Side-Chain Substitutions in a Minibinder Directed at Flavodoxin

The target was flavodoxin from Eubacteriales.

Target sequence: MKTLIVYATKHGFSEKCSKLLKDKFSGEVVAINIKKDTIPNLSSFDNIIIGGSIYMGKIQKEIIKFCTENLNILKNKKIGLFICGMQKDNIETTLSNSFPVDLLYHASIKEYFGGEFILKNMNVTERFIVKMVAKIKEDVSSISEENINKFTKIMNGL

Starting binder sequence: SNEEKLEEIKLEFEGAKLLRKRLFKALKEADNENVKKQMKKFIKEASKAIKKFGKIIKDQKIDEKELKKIEETMLRVFLFVYQ

Folding the sequences together gives this model.
Amino acid sequence: MKTLIVYATKHGFSEKCSKLLKDKFSGEVVAINIKKDTIPNLSSFDNIIIGGSIYMGKIQKEIIKFCTENLNILKNKKIGLFICGMQKDNIETTLSNSFPVDLLYHASIKEYFGGEFILKNMNVTERFIVKMVAKIKEDVSSISEENINKFTKIMNGL
Amino acid sequence: SNEEKLEEIKLEFEGAKLLRKRLFKALKEADNENVKKQMKKFIKEASKAIKKFGKIIKDQKIDEKELKKIEETMLRVFLFVYQ
Repeated sequence: MKTLIVYATKHGFSEKCSKLLKDKFSGEVVAINIKKDTIPNLSSFDNIIIGGSIYMGKIQKEIIKFCTENLNILKNKKIGLFICGMQKDNIETTLSNSFPVDLLYHASIKEYFGGEFILKNMNVTERFIVKMVAKIKEDVSSISEENINKFTKIMNGL
Repeated sequence: SNEEKLEEIKLEFEGAKLLRKRLFKALKEADNENVKKQMKKFIKEASKAIKKFGKIIKDQKIDEKELKKIEETMLRVFLFVYQ
């Protein structure tokens, strides 16, 4: 069984989640950061996991573009979708804004893994907005191990 | 003190304006109609909050109940942008 993880991250949380996912699959697992890495040939993978962080109510555009451009081949694979963010309300709306409807219908699981704000990973303007508007003055990290384990079980066929 | 609260409110005001600016920029690049509708909604809410911050700063009078509502509005806008 060969698994591809395609993720997008601005501040590292989605990458952390992808590393945890990678450790939970047997067989060959390839994880790529879509913003830095070349996308491998999809035809050689049995499982494809696609995810990233939410900004402006949707997943990062590079992920949206990947899903749209490869929809036909993705519909022939076992698909897992994940999103990362700090608020788990409106997950269904966020998924609908983020992924093509055909891919959402096809996917074996769609899940929320949590989120974080790590202040040192933000630029000066972002830190100011986080501190002054959201009143967040210290690092916040909330990863859902339960949801990651559930996601992994379904993707492994358990 | 009241003066410390007013200085904090000035910083919140500046933060709210920066956050709204990000929404305006994102709206120009958006192509999903549902997302655009959400952006327009939050721009409107941010604009109302910014106007109310400005009035508090101008009048130098703090209504704690009104301030809490303004801050809750801006938190919802923040969560949309960064969540």

All structures and binding effects described here were computed, and none was measured.

The first trial changed N to D at position 34, in binder helix 2, where the asparagine hydrogen-bonded to target N97. The predicted verdict was greatly reduced binding. The variant could not be placed reliably on the target. Aspartate keeps the shape of asparagine but adds a negative charge, which this site may have tolerated poorly.

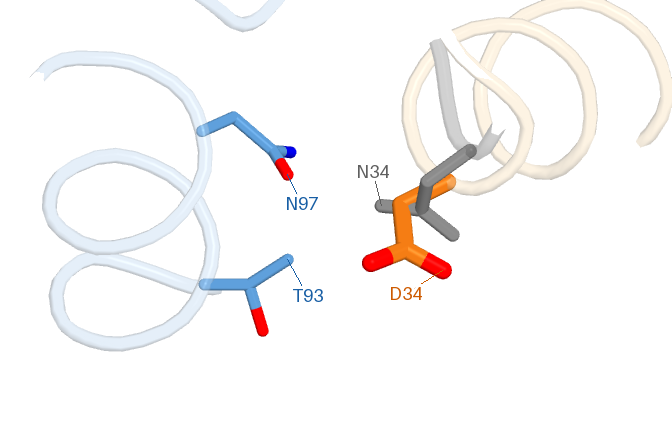
N to D at position 34 beside target T93 and N97, with the old side chain gray, the new one orange and target residues blue. These views use one predicted model apiece and draw its polar contacts as dashes; the description keeps to bonds found in a majority of the models.

The second trial changed L to Y at position 19 and L to F at position 23, both in helix 1. The leucines lay against target I129 and M56, respectively. Predicted affinity decreased sharply, and no dependable binding arrangement emerged. Either ring, or both, may have been too bulky.

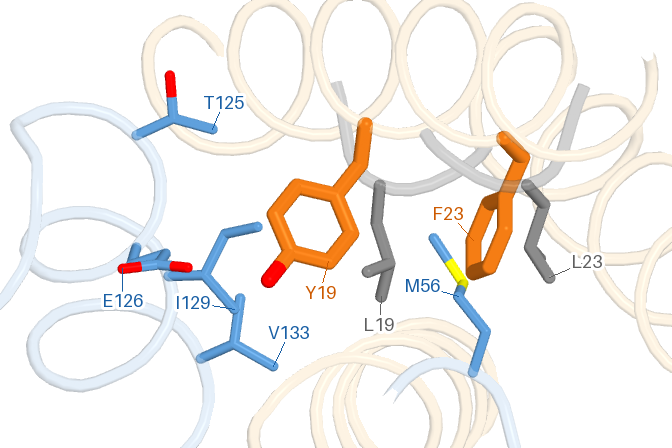
L to Y at position 19 and L to F at position 23, with target M56, I129 and V133.

Trial 3 changed L to R at position 11 and L to V at position 19. In helix 1, L11 rested on target F128 and M132, and L19 on I129. The modeled complex suggested looser binding than in the starting design. R11 only grazed target M132, while V19 scarcely reached I129 and V133. A charged side chain and a shortened one probably covered this nonpolar surface less well.

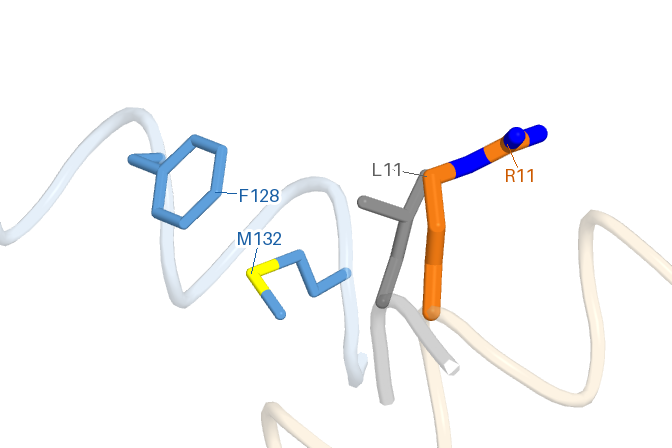
L to R at position 11, with target F128 and M132.

Trial 4 changed E to A at position 12 and N to I at position 34. The glutamate, in helix 1, formed a salt bridge with target K135, and the asparagine hydrogen-bonded to N97. In the prediction, binding was severely impaired. Both new side chains merely brushed the target, and binder V81 lost its backbone hydrogen bond to target M56. The combined loss of polar contacts may have been responsible.

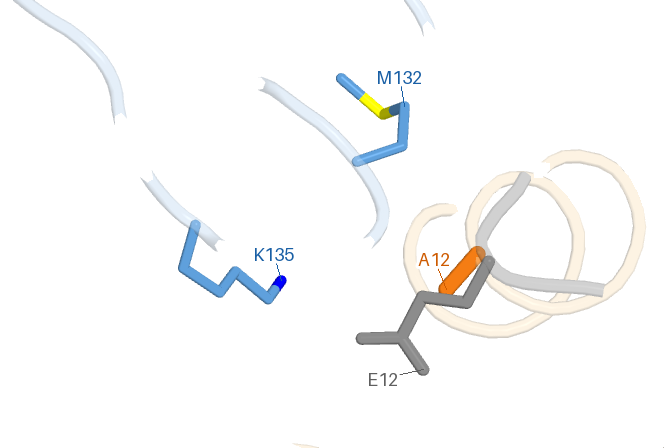
E to A at position 12, with target M132 and K135.

Trial 5 changed N to L at position 32, a loop residue in marginal contact with target N97. The computed verdict was much weaker binding, with no trustworthy placement of the binder. So faint an original contact did not explain the loss, although asparagine can adopt loop conformations that leucine disfavors.

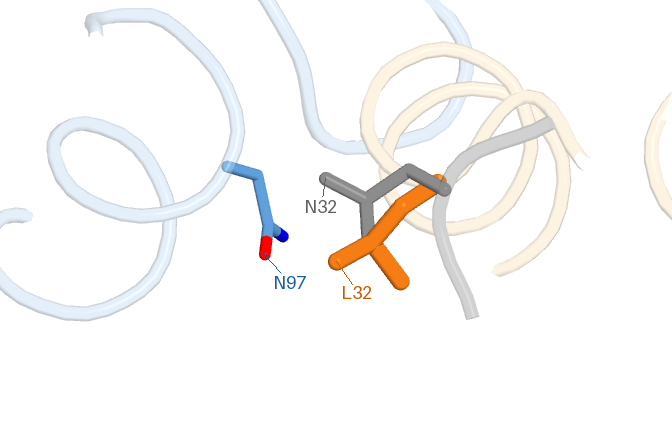
N to L at position 32 near target N97, with the variant superimposed on the earlier design's pose.

Trial 6 changed G to A at position 15 and N to H at position 34. The glycine, in helix 1, hardly reached target F128, I129 and V133, while the asparagine bonded to N97. Predicted affinity increased, and this variant became the template for further substitutions. A15 settled against target F128 and M132, whereas H34 only skimmed T93 and N97. The added methyl group plausibly filled a small gap and steadied the helix, though this trial alone could not apportion the gain.

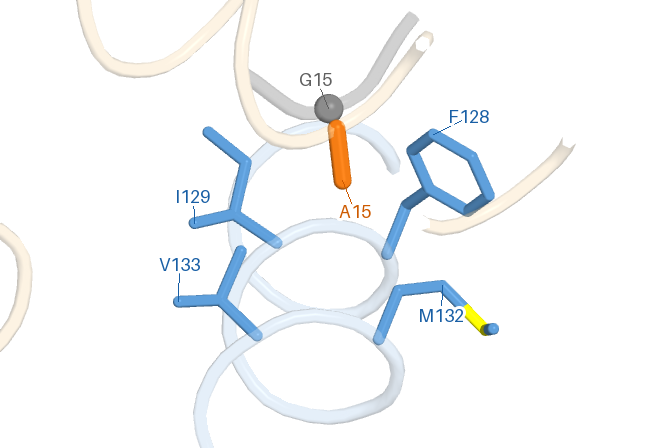
G to A at position 15, with target F128, I129, M132 and V133.

Trial 7 changed L to I at position 18, in helix 1, and L to N at position 79, in helix 3. L18 contacted target F128 and I129, and L79 contacted M86 and Q87. The model suggested tighter binding than in the template, and both substitutions were carried forward. I18 kept the same partners, and N79 hydrogen-bonded to target Q87, suggesting that an amide suited this polar neighbor. Binder R22 meanwhile lost its salt bridge with target E126 and came to lie on I129.

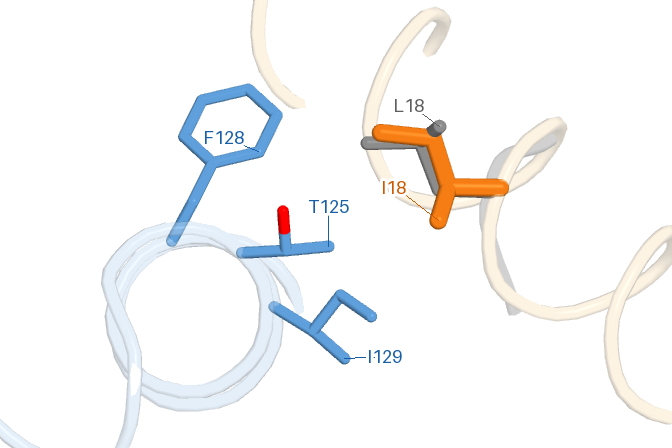
L to I at position 18, with target T125, F128 and I129.

Trial 8 changed A to R at position 15, where the alanine sat against target F128 and M132. Modeled binding was badly impaired, and no convincing complex was obtained. A site that accommodated a methyl group probably had no room for a long, charged side chain.

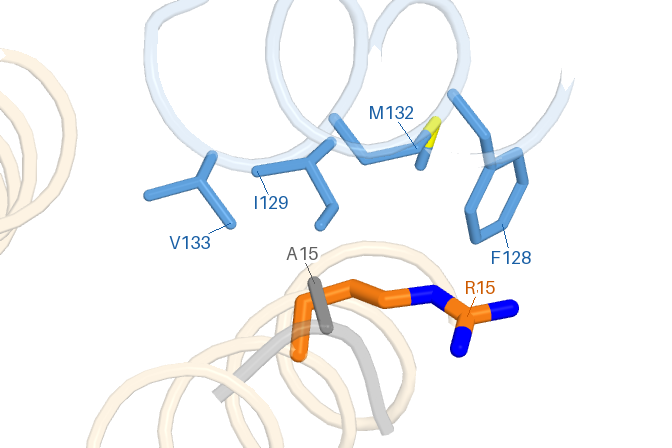
A to R at position 15, with target F128, I129, M132 and V133.

Trial 9 changed R to L at position 22, in helix 1, where the arginine lay on target I129. The predicted verdict was improved binding, and the variant became the template. L22 made only light contact with target Y55, M56 and I129, and binder N79 lost its hydrogen bond to Q87, so the contacts did not readily explain the gain. Removing an unpaired charge from nonpolar surroundings may have helped.

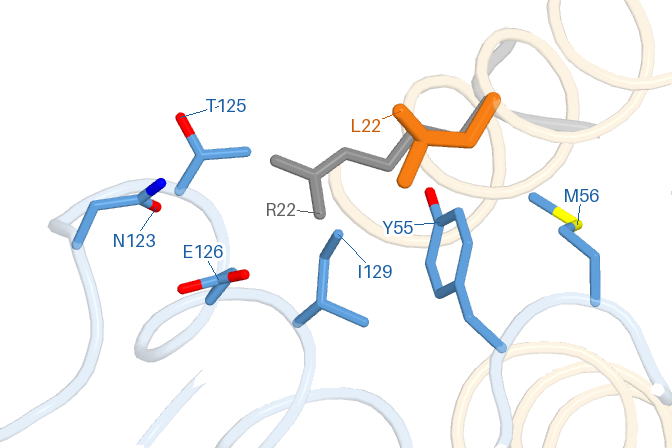
R to L at position 22, with target Y55, M56, E126 and I129.

Trial 10 changed F to A at position 80 and Y to T at position 82, in helix 3. F80 covered target M56 and G57 and made a backbone hydrogen bond to G57, while Y82 lay against Y55 and F117. Computed affinity fell steeply. A80 made a backbone bond to target M56 but lacked the ring's packing, and T82 scarcely met I54 and F117. Removing both rings probably left too much nonpolar surface uncovered.

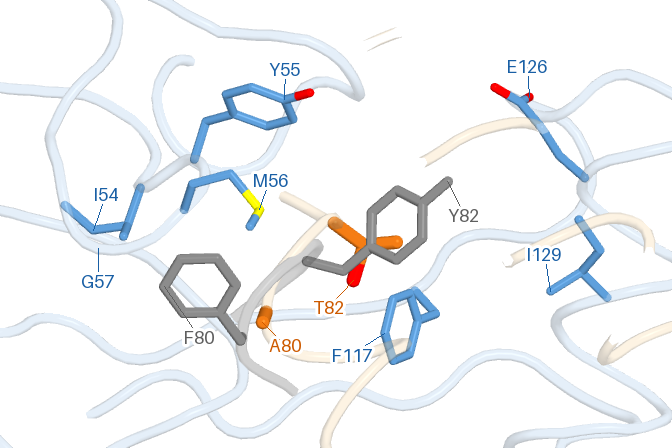
F to A at position 80 and Y to T at position 82, with target Y55, M56, G57 and F117.

Trial 11 changed H to N at position 34, where the histidine lightly touched target T93 and N97. The modeled complex suggested essentially no change in binding, and the template kept histidine. The hydrogen bond to target N97 returned without evident benefit. This implied that the bond mattered little, and that alanine at position 15 had supplied the gain in trial 6.

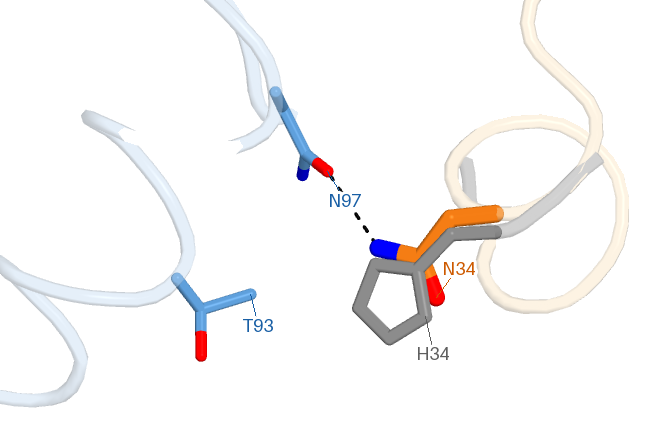
H to N at position 34, with target T93 and N97.

Trial 12 changed F to I at position 78 and N to D at position 79. F78, in helix 3, nestled among target F117, I129, V130, V133 and A134, while N79 just reached Q87. Binding was predicted to be heavily impaired. I78 lost target F117 but kept the other partners, D79 lay against Q87, and binder E8 lost its salt bridge with K135. A less completely filled hydrophobic site, the new charge, or both could have been the cause.

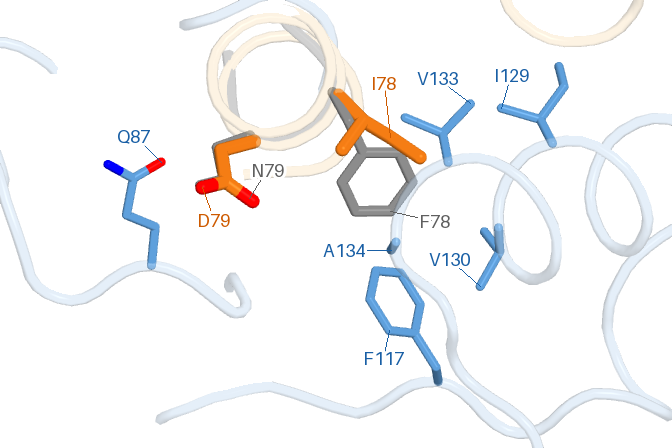
F to I at position 78 and N to D at position 79, with target Q87, F117, I129, V130, V133 and A134.

Trial 13 changed L to F at position 19, where the leucine contacted target I129. The computed verdict was greatly reduced binding. F19 reached both I129 and V133 on the target, so the wider contact brought no advantage. Together with the tyrosine and valine variants, this suggested a space best matched by leucine's size and shape.

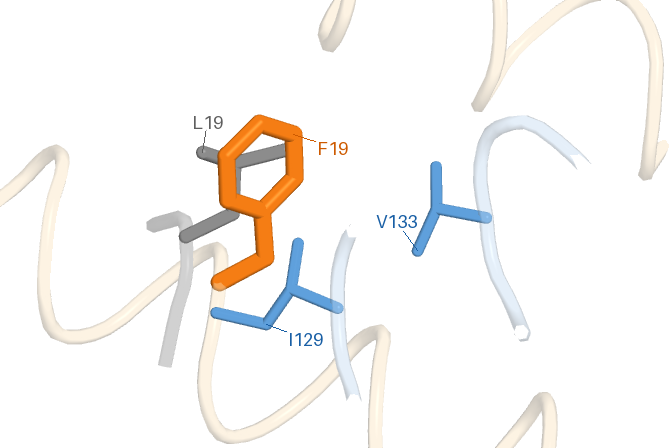
L to F at position 19, with target I129 and V133.

Trial 14 changed E to W at position 12 and L to I at position 23. E12 paired with target K135, and L23 rested on M56. Predicted affinity decreased. W12 lay on target M132 and V133, and I23 still met M56, but binder E71 lost its salt bridge with K135 and binder M39 its contact with M56. The added nonpolar contact apparently did not offset these losses.

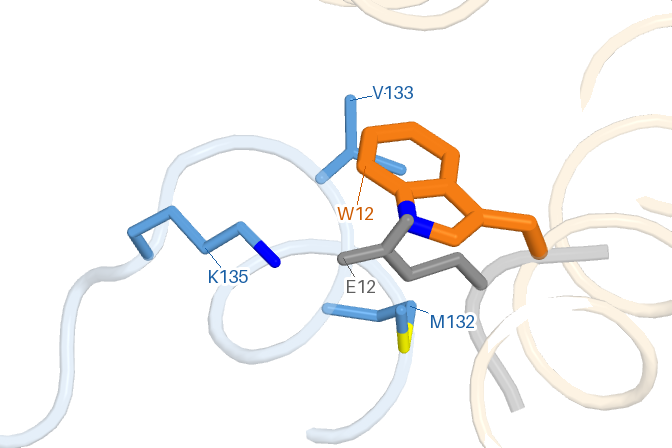
E to W at position 12, with target M132, V133 and K135.

Trial 15 changed N to V at position 79, where the asparagine made slight contact with target Q87. The model suggested looser binding than in the template, even though V79 packed against Q87. A neutral polar side chain may have suited this neighbor better, and valine's branching is also unfavorable in a helix.

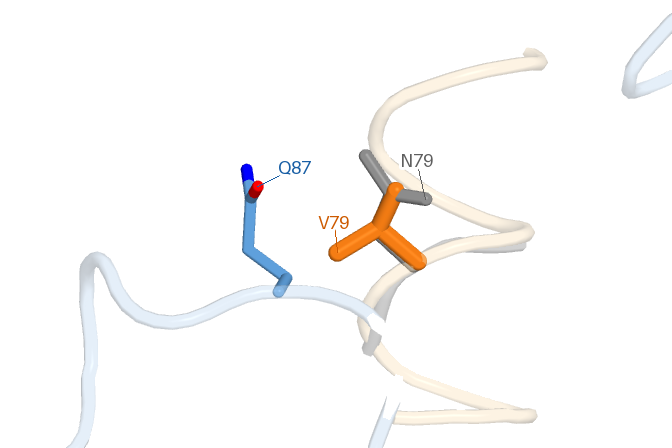
N to V at position 79, with target Q87.

Trial 16 changed I to F at position 18 and L to W at position 23. I18 contacted target F128 and I129, and L23 contacted M56. In the prediction, binding was strongly impaired. F18 extended its contacts to target T125 and W23 stayed on M56, but binder M39 lost touch with M56. As in trial 2, aromatic bulk on helix 1 may have disturbed the fit.

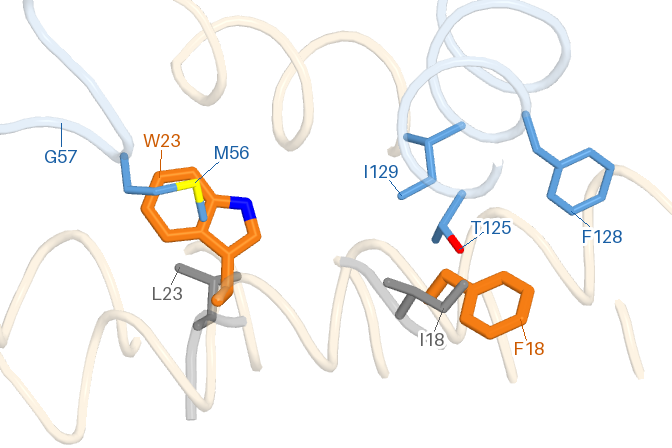
I to F at position 18 and L to W at position 23, with target M56, T125, F128 and I129.

Trial 17 changed E to D at position 8, in helix 1, where the glutamate formed a salt bridge with target K135. The predicted verdict was about the same binding, and the template was retained. The shorter D8 made no persistent contact with the target. The bridge was perhaps dispensable because binder E12 and E71 also paired with that lysine.

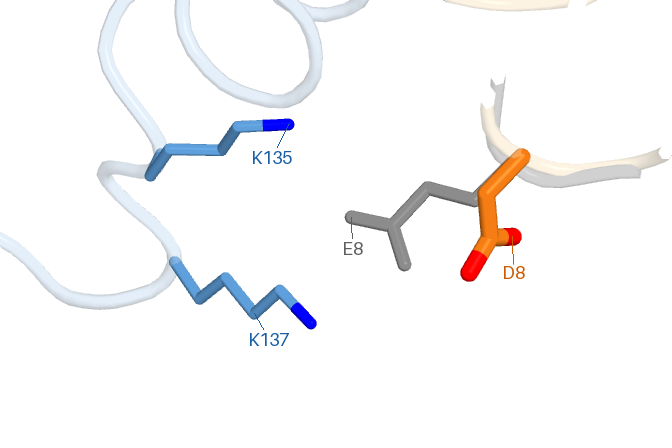
E to D at position 8, with target K135 and K137.

Trial 18 changed E to V at position 71 and F to S at position 78, both in helix 3. E71 paired with target K135, and F78 occupied the hydrophobic site between F117 and residues I129 to A134. Computed affinity decreased. V71 only brushed target K135, and S78 retained V133 alone. Binder Y82 gained contacts with target E126 and I129, which may have partly compensated for the lost ring and charge pair.

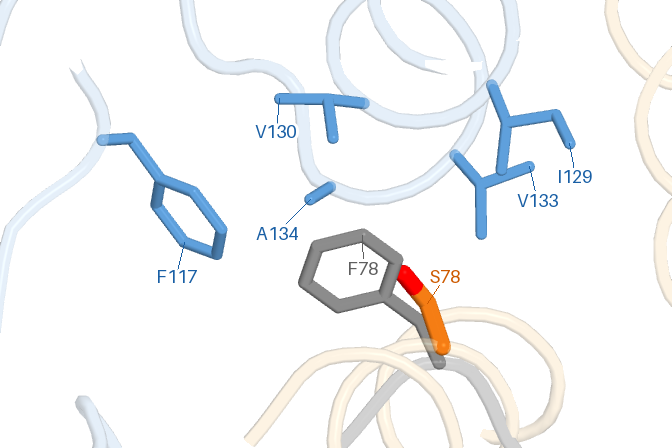
F to S at position 78, with target F117, I129, V130, V133 and A134.

The best design overall was the template from trial 9, which was predicted to bind far better than the starting design, with a confidently modeled interface. It carried G to A at position 15, L to I at position 18, R to L at position 22, N to H at position 34 and L to N at position 79.

Final binder sequence: SNEEKLEEIKLEFEAAKILRKLLFKALKEADNEHVKKQMKKFIKEASKAIKKFGKIIKDQKIDEKELKKIEETMLRVFNFVYQ

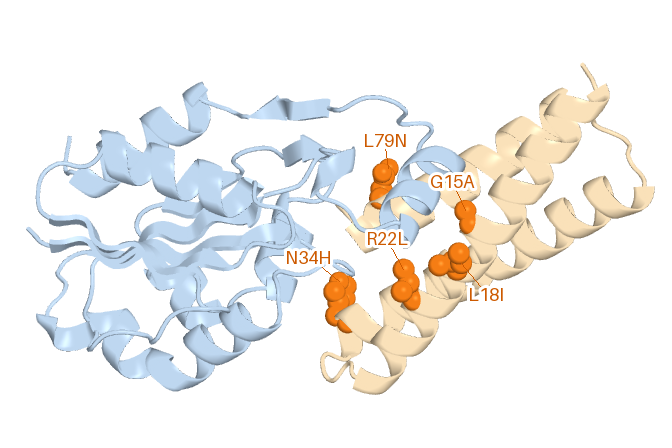
The final complex, with the target pale blue, the binder pale orange and side chains that differ from the start as orange spheres.

Taken together, the predictions favored close-fitting aliphatic residues on helix 1 against target F128, I129, M132 and M56: leucine at binder positions 11, 19, 22 and 23, alanine at 15 and isoleucine at 18. On helix 3 they favored keeping the aromatic F78, F80 and Y82, which covered the hydrophobic site around target F117 and the loop from Y55 to G57, although these residues were altered only in paired substitutions. Among polar positions, they favored asparagine at 79 beside target Q87, asparagine or histidine at 34 beside N97, and asparagine at loop position 32. Acidic residues facing target K135 were also preferred, with glutamate at 12 and 71 appearing more useful than at 8. The predictions disfavored aromatic rings at binder positions 18, 19 and 23, arginine at 11, 15 and 22, aspartate at 34 and valine at 79, and they did not reliably reward a side chain simply for touching more of the target.